Side-chain swaps in a minibinder against a DUF5615 family PIN-like protein

The target is a DUF5615 family PIN-like protein from Actinomycetota.

Target sequence: MNFLVDECLSPTIAAVLRNAGHDAVHVSVLGMAGQSDDAVMAAARVRNCVVVSADTDFGELLARTNAPLPSVVLYRGREVAPTVLAELLLANLDQFDQALEHGAIVVILDDRIRVRALPLGTDREQG

Starting binder sequence: QRFVRELRVGDEVIRMAPADPNDPNSDIYYASHRRRPPGSDEIVYNVYRLSRENFERLLRFFAARGASPEELRRAIREFERYLRSL

Predicted structure:
């Protein structure tokens, strides 16, 4: 699976995902440090990437634009080490990887993971 | 992967996986169960990060939700079998 790790998260997350066999890159590797959330989302669509972030603005952007892609993994739990964040995603990824491939927002909390299909608006939006 | 197993505890299905999917001999495991809240288009996975020795915390949760002693004993046996199969 292809991941684009946002600036608010450590590049270590991308490294752990790559070591697990995924195509993961941090936005800094693409020269995108300081770019808007809209720019990150556009790059993810072009690259067929799932955006990985802790910035709630990505969820709001998906809701506002009613977009079917890119998928987003959003960390909303308490602060933990980047390796623990990557571990948590990898250990549970098989439960929602198909949802991420088809368009979903996945919110990772301390004790739960919430999965919702995109678009977030009405259920009749075309992709 | 092959290190993923589903266990039944009462009416609940528990997914078990090593915390590191590339190292099934890790001391740390994720247990989770899937829920679809009524009236929601959202799927929720309740997730428990467990040590190899600390499965009882999850079982106490299901006992409080009405799992029978027989169901809990069966889950313990299945969890032990899962660990030996890794």
């Amino acid at each position: 699976m292809n991941f684009l790790v946002d600036e608010c998260l450590s590049p270590t997350i991308a490294a752990v995902l790559r070591n697990a066999g995924h195509d993961a890159v941090h936005v800094s590797v693409l020269g995108m440090a300081g770019q808007s959330d809209d720019a990150v989302m556009a790059a993810a669509r072009v690259r067929n990437c799932v955006v990985v972030s802790a910035d709630t603005d990505f969820g709001e952007l998906l809701a506002r634009t009613n977009a079917p892609l890119p998928s987003v993994v959003l960390y909303r739990g308490r602060e933990v080490a980047p390796t623990v964040l990557a571990e948590l995603l990898l250990a549970n990824l098989d439960q929602f990887d198909q949802a991420l491939e088809h368009g979903a927002i996945v919110v990772i909390l301390d004790d739960r993971i919430r999965v919702r299909a995109l678009p977030l608006g009405t259920d009749r939006e075309q992709g | 992967q092959r290190f993923v197993r589903e266990l039944r505890v009462g009416d609940e299905v528990i997914r078990m996986a090593p915390a590191d999917p590339n190292d099934p001999n890790s001391d740390i495991y994720y247990a989770s169960h899937r829920r679809r809240p009524p009236g929601s288009d959202e799927i929720v996975y309740n997730v428990y990060r467990l040590s190899r020795e600390n499965f009882e915390r999850l079982l106490r949760f299901f006992a409080a939700r009405g799992a029978s002693p027989e169901e809990l004993r069966r889950a313990i046996r299945e969890f032990e079998r899962y660990l030996r199969s890794l």

All structures and effects on binding described here are computed, not measured.

1. Against the starting binder, which is the first working design, the Ala19→Gly/Glu42→Asn/Tyr45→Leu variant loses heavily on predicted affinity. Before the swaps, binder Ala19 rests against target Glu87, and binder Glu42 forms a salt bridge with target Arg114. Tyr45, on the binder's fourth strand, lies against target Gln95, Ile113 and Val115 and hydrogen-bonds to the Gln95 backbone. The variant cannot be placed reliably on the target. Leucine lacks the tyrosine hydroxyl, asparagine the charge and glycine the methyl group, so any of the three swaps may contribute.

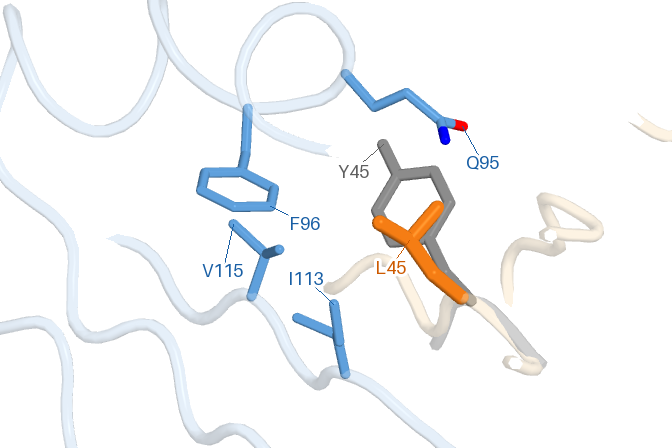
Binder Tyr45→Leu, with the old side chain in gray, the new one in orange, and target Gln95, Phe96, Ile113 and Val115 in blue. In every panel, a dashed line is a polar contact in that particular model; the text counts only contacts that most of the models share.

2. The computed verdict on Pro21→Leu/Tyr30→Ile is strongly detrimental. Tyr30, on the binder's third strand, hydrogen-bonds to target Glu87 and covers a helical patch formed by Glu87, Leu88 and Ala91, whereas binder loop residue Pro21 only grazes target Leu90. No dependable bound arrangement emerges for the variant. Isoleucine's shorter reach and lack of a hydroxyl are plausible causes, although replacing the proline may also loosen its loop.

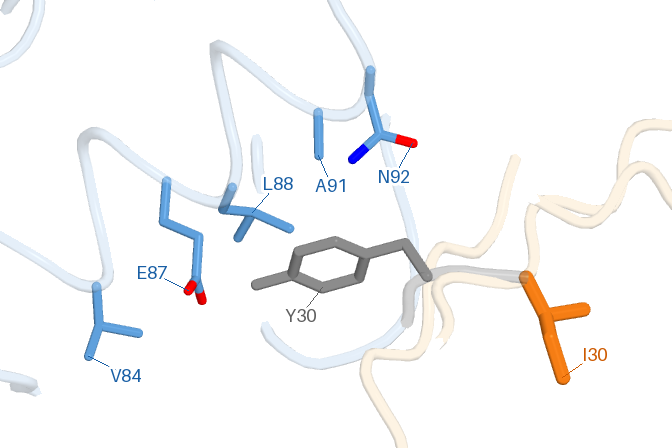
Binder Tyr30→Ile, overlaid on the earlier design's pose, near target Glu87, Leu88 and Ala91.

3. For Tyr30→Arg/Asn46→Tyr, we expect binding to be far weaker than the working design's. Binder Asn46, on the fourth strand, has only marginal contact with target Asp111 and Arg112, and the variant's binding mode is uncertain. Arginine at binder position 30 could in principle pair with target Glu87, but it may be a poor substitute for a flat ring over target Leu88 and Ala91.

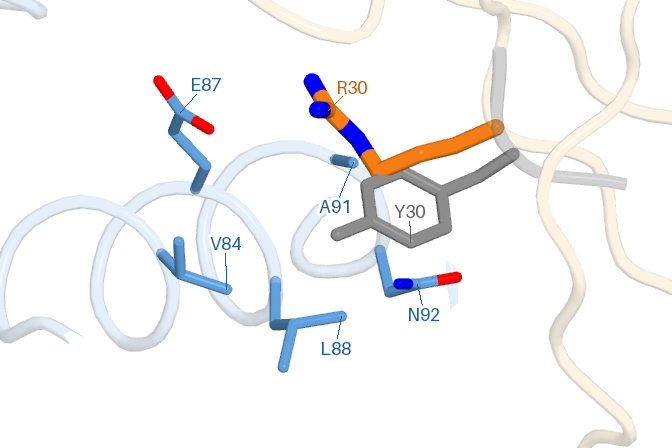
Binder Tyr30→Arg beside target Glu87, Leu88, Ala91 and Asn92.

4. Following Tyr30→Gln/Val44→Phe/Tyr45→Trp, the modelled complex is much less stable. Both contacting tyrosines are replaced, along with binder Val44, which sits against target Arg112 and Arg114. The new contacts cannot be assigned with confidence. Glutamine gives up the aromatic surface at position 30, while the larger rings at 44 and 45 may crowd the fourth strand where it pairs with a target strand.

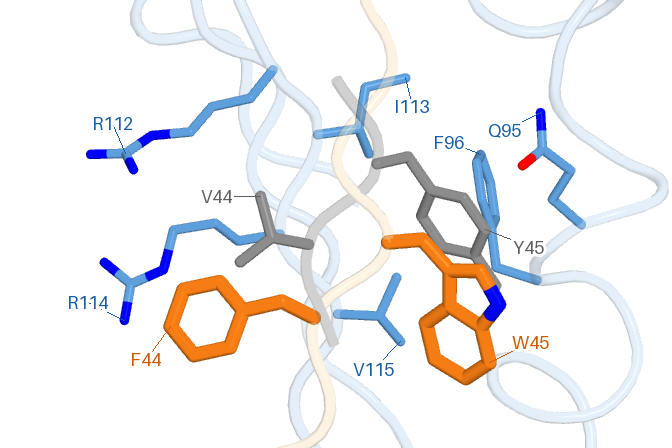
Binder Tyr45→Trp and Val44→Phe with target Gln95, Phe96 and Arg112 through Val115.

5. Against the working design, Arg5→Tyr/Ile43→Glu wins on predicted affinity, and both swaps are carried forward. Binder position 5, on the first strand, has no persistent target contact before or after. Position 43, on the fourth strand, keeps its backbone hydrogen bond to target Val115. These contacts do not explain the gain. One possibility is that a more negative binder better suits the target's arginine-rich strand.

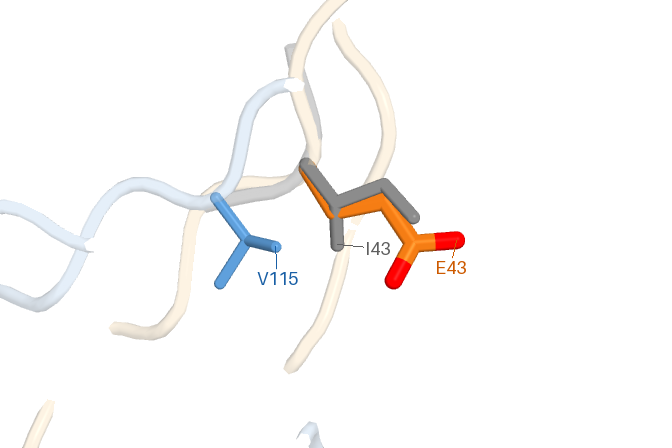
Binder Ile43→Glu next to target Val115.

6. Ser32→Ala/Glu43→Gln/Val47→Asn is predicted to be strongly detrimental. In the working design, Ser32 on the third strand hydrogen-bonds to target Gln95, and Val47 on the fourth touches target Ile113 while pairing through its backbone with target Asp111. The variant has no well-defined position on the target. The swaps remove a hydroxyl, neutralize the newly added charge and put a polar amide at a hydrophobic contact, and their effects cannot be separated.

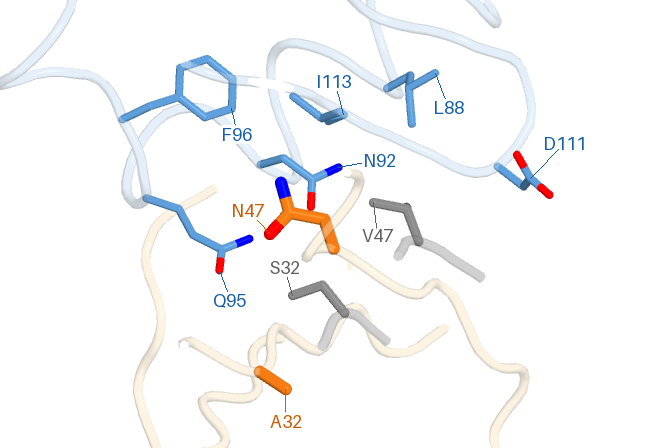
Binder Val47→Asn and Ser32→Ala, overlaid on the earlier design's pose, with target Asn92, Gln95, Asp111 and Ile113.

7. With Asp41→Ser/Tyr45→Glu, binding is expected to be much weaker than the working design's. Binder loop residue Asp41 forms a salt bridge with target Arg116 at this stage, which serine cannot do. Glutamate at binder position 45 would bring a charge against the nonpolar target Ile113 and Val115. Either could be costly, but the variant yields no trustworthy complex to inspect.

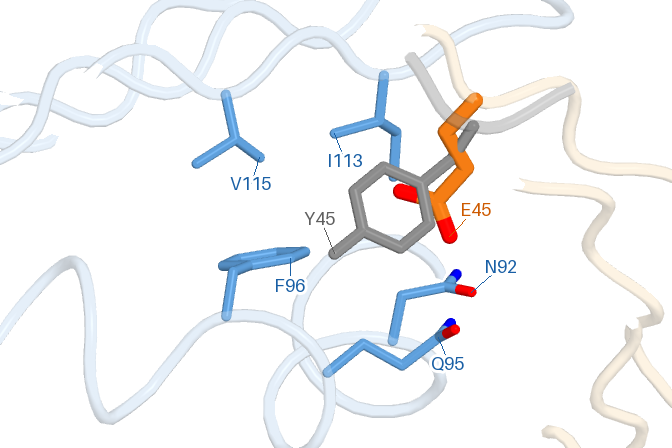
Binder Tyr45→Glu, overlaid on the earlier design's pose, near target Gln95, Ile113 and Val115.

8. After Arg15→Lys/Asp41→Arg, the complex is predicted to be far less stable. Arg15, on the binder's second strand, forms a salt bridge with target Asp94, leans on target Gln95 and hydrogen-bonds to the backbone of target Ala91. Lysine keeps all but that hydrogen bond. At binder position 41, attraction to target Arg116 gives way to two positive charges close together. Elsewhere, binder Glu42 gains a salt bridge to target Arg114, but target Glu87 loses its hydrogen bond to binder Tyr30 and its salt bridge to binder Arg49, suggesting a disturbance across the interface.

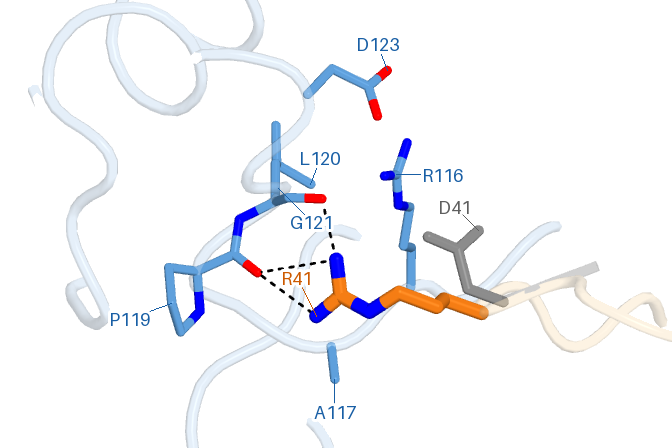
Binder Asp41→Arg with target Arg116, Ala117, Pro119 and Asp123.

9. Compared with the working design, Ala19→Leu/Val47→Ala loses by a wide margin on predicted affinity. Binder Ala19 sits in a loop against target Glu87, and binder Val47 meets target Ile113. Where the variant would sit is unclear. Leucine may be too bulky for the first site, and alanine too small to fill the second.

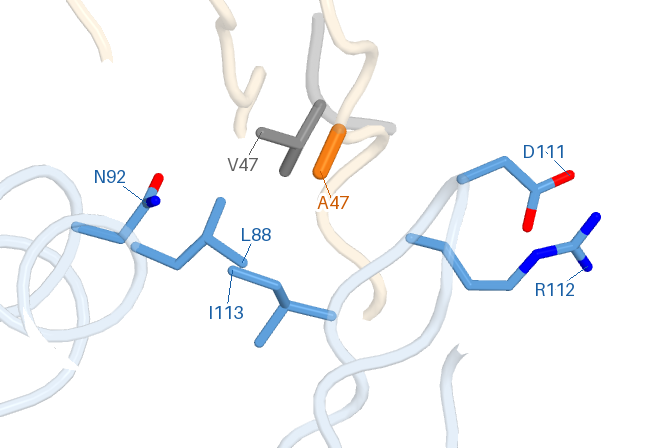
Binder Val47→Ala near target Leu88, Asn92, Asp111 and Ile113.

10. The prediction for Tyr30→Glu/Asp41→Glu is strongly unfavorable. Glutamate at binder position 30 would replace a hydrogen-bond donor to target Glu87 with a like charge, and it lacks the ring that covers target Leu88 and Ala91. The swap at binder position 41 keeps the charge that pairs with target Arg116 and looks milder, but it is not tested alone, and the variant's contacts are unresolved.

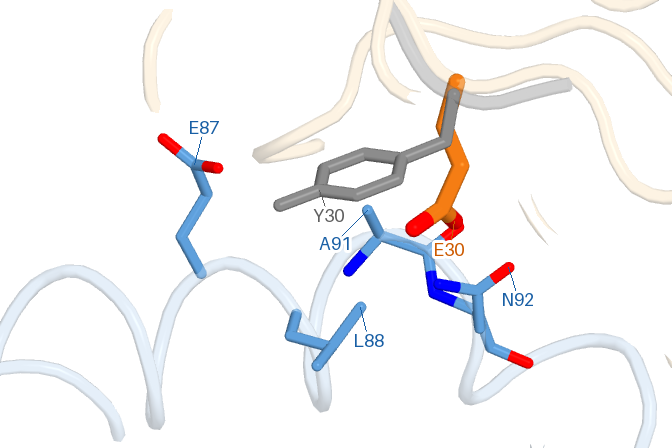
Binder Tyr30→Glu, overlaid on the earlier design's pose, beside target Glu87, Leu88 and Ala91.

11. For Tyr30→Phe/Glu42→Met, we expect weaker binding than the working design's. Binder Phe30 still covers target Leu88 and Ala91 but neither touches nor hydrogen-bonds to target Glu87. Binder Met42 lies along target Arg114, as Glu42 does in the working design. The loss is smaller than in the other rounds that replace Tyr30, which suggests that ring and hydroxyl both contribute, although each of those rounds includes other swaps too.

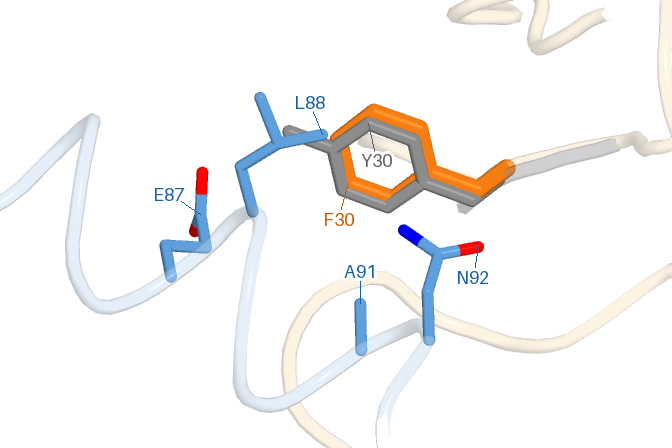
Binder Tyr30→Phe with target Glu87, Leu88, Ala91 and Asn92.

12. Following Glu42→Val/Arg49→Leu, the computed complex is much less stable. Arg49, on the binder's fourth strand, forms a salt bridge with target Glu87 that leucine cannot supply. Valine at binder position 42 is uncharged and has less reach toward target Arg114. The variant finds no convincing placement, and lost charge complementarity is a reasonable inference.

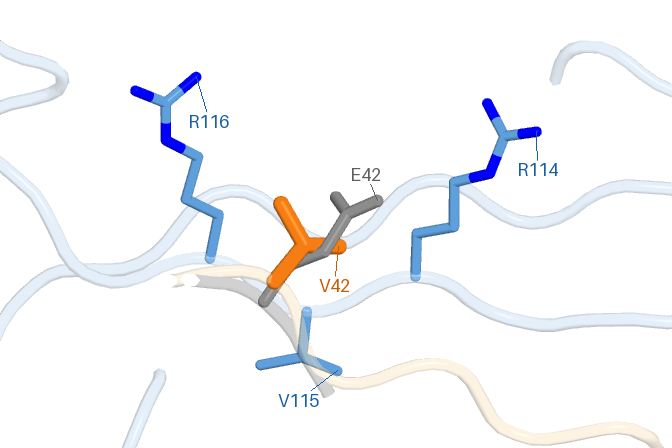
Binder Glu42→Val near target Arg114, Val115 and Arg116.

13. Against the working design, Asn25→Asp/Asn54→Asp/Leu72→Lys wins on computed affinity, and all three swaps are carried forward. The positions lie in a binder loop, the first helix and the second helix, respectively. None has lasting contact with the target in either form, so the contacts leave the improvement unexplained.

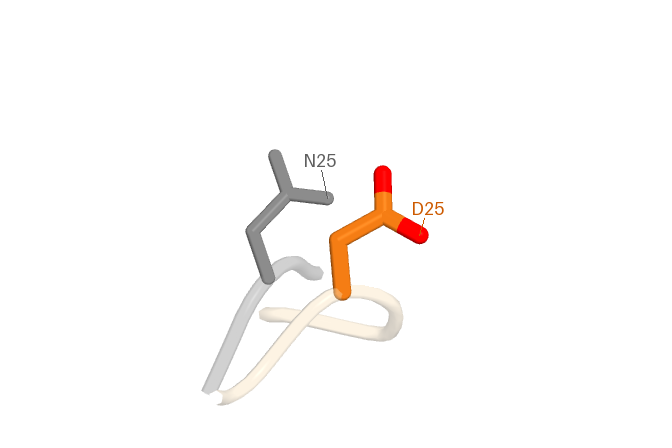
Binder Asn25→Asp, with no target residue close enough to be drawn.

14. The modelled verdict on Asp41→Gln/Val44→Trp/Tyr45→Gln is strongly detrimental. Beforehand, binder Asp41 pairs with target Arg116, binder Val44 touches target Arg112, and binder Tyr45 nestles among target Gln95, Phe96, Ile113 and Val115. No reliable interface is predicted afterward. The lost charge, the added bulk and the missing aromatic ring could each play a part.

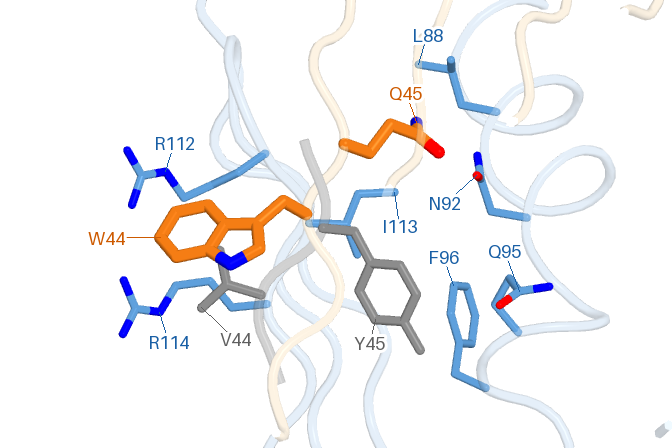
Binder Tyr45→Gln and Val44→Trp with target Gln95, Phe96, Arg112, Ile113 and Arg114.

15. With Val13→Gly/Arg60→Pro, binding is expected to be stronger than the working design's, and both swaps are kept. Neither position 13, on the binder's second strand, nor position 60, in its first helix, engages the target consistently before or after. The contacts offer no explanation, and since glycine usually destabilizes strands and proline helices, the result should not be generalized.

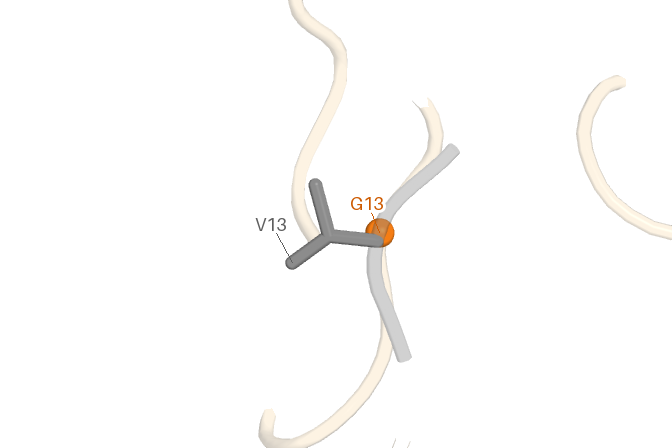
Binder Val13→Gly, with no target residue near enough to appear.

16. After Glu42→Lys/Arg49→His, the predicted complex is far less stable. The working design has salt bridges from binder Glu42 to target Arg114 and from binder Arg49 to target Glu87. Lysine reverses the charge at the first, and histidine is shorter and mostly neutral at the second. Both pairings are probably lost, though the variant's bound geometry is too uncertain to confirm this.

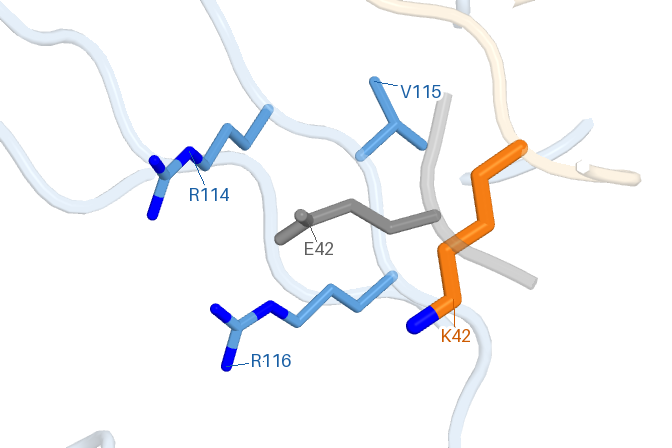
Binder Glu42→Lys beside target Arg114, Val115 and Arg116.

17. Relative to the working design, Glu43→Val/Tyr45→Pro loses heavily on modelled affinity. Binder Glu43 and Tyr45 make backbone hydrogen bonds with target Val115 and Ile113, respectively. Valine can preserve such pairing, although it drops the charge. Proline has neither a backbone amide hydrogen nor an aromatic ring, so it may break the strand pairing as well as the packing. The variant cannot be positioned with any certainty.

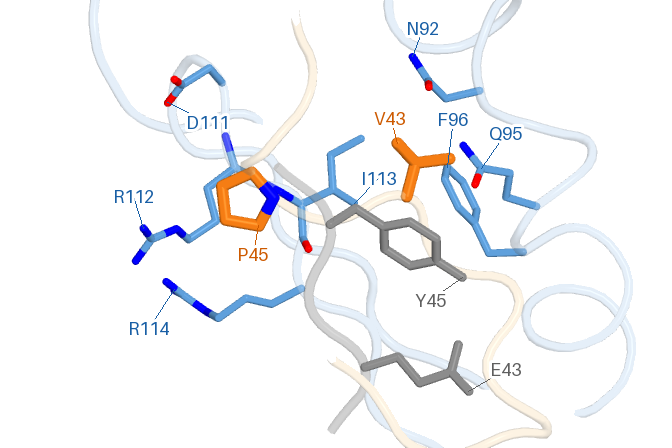
Binder Tyr45→Pro and Glu43→Val, overlaid on the earlier design's pose, with target Gln95, Phe96 and Asp111 through Arg114.

18. Gln1→Ala/Arg15→Pro is computed to be strongly detrimental. Binder Pro15 only brushes target Gln95, giving up arginine's bonds to target Asp94 and Ala91. The binder's first residue leaves target Asp94 to touch Ala91 and make a backbone hydrogen bond with Leu90. Binder Phe3 now meets target Asp94 and Gln95, binder Ser32 hydrogen-bonds to target Asn92, and binder Arg35 is no longer near the like-charged target Arg112. These changes apparently fail to offset the losses, which also include the bonds from binder Tyr30 and Arg49 to target Glu87.

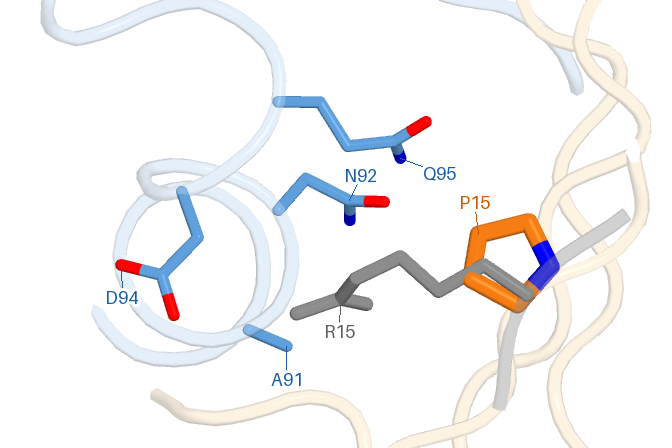
Binder Arg15→Pro with target Ala91, Asn92, Asp94 and Gln95.

The best design is the working design from round 15, which carries Arg5→Tyr/Val13→Gly/Asn25→Asp/Ile43→Glu/Asn54→Asp/Arg60→Pro/Leu72→Lys. It is predicted to bind far better than the starting binder, and its interface is modelled with confidence.

Final binder sequence: QRFVYELRVGDEGIRMAPADPNDPDSDIYYASHRRRPPGSDEEVYNVYRLSREDFERLLPFFAARGASPEEKRRAIREFERYLRSL

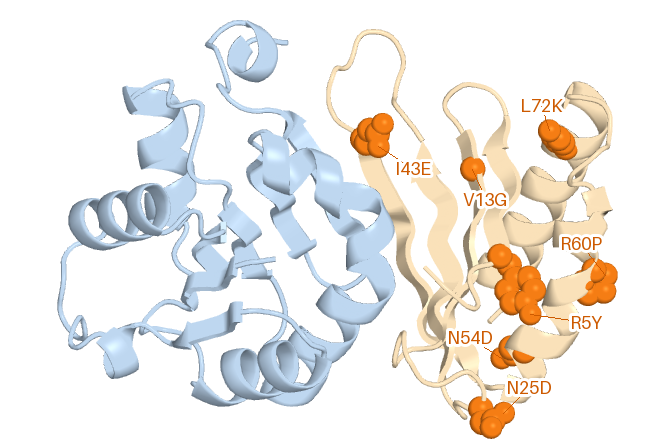
The final complex, with the target in pale blue, the binder in pale orange, and side chains that differ from the start as orange spheres.

The predictions favor a binder that pairs a strand with the target's strand while covering the neighboring helical surface. Binder positions 43, 45 and 47 supply backbone hydrogen bonds to target Val115, Ile113 and Asp111. Tyrosine is favored at 45, for packing and a hydrogen bond to target Gln95, with compact valines at 44 and 47. On the helical side, the favored binder residues are Tyr30 over target Glu87, Leu88 and Ala91, a small Ala19, and Ser32 bonded to target Gln95. Charges are best matched, with binder Arg15 facing target Asp94, binder Arg49 facing target Glu87, and acidic binder residues at 41 and 42 near target Arg116 and Arg114.

The predictions disfavor variants that replace either contacting tyrosine, put large rings at 44, place proline at 15 or 45, or add positive charge at 41 or 42. Because every round combines swaps, these preferences are inferences. The predicted gains all come from rounds that leave the contacting side chains intact and change others.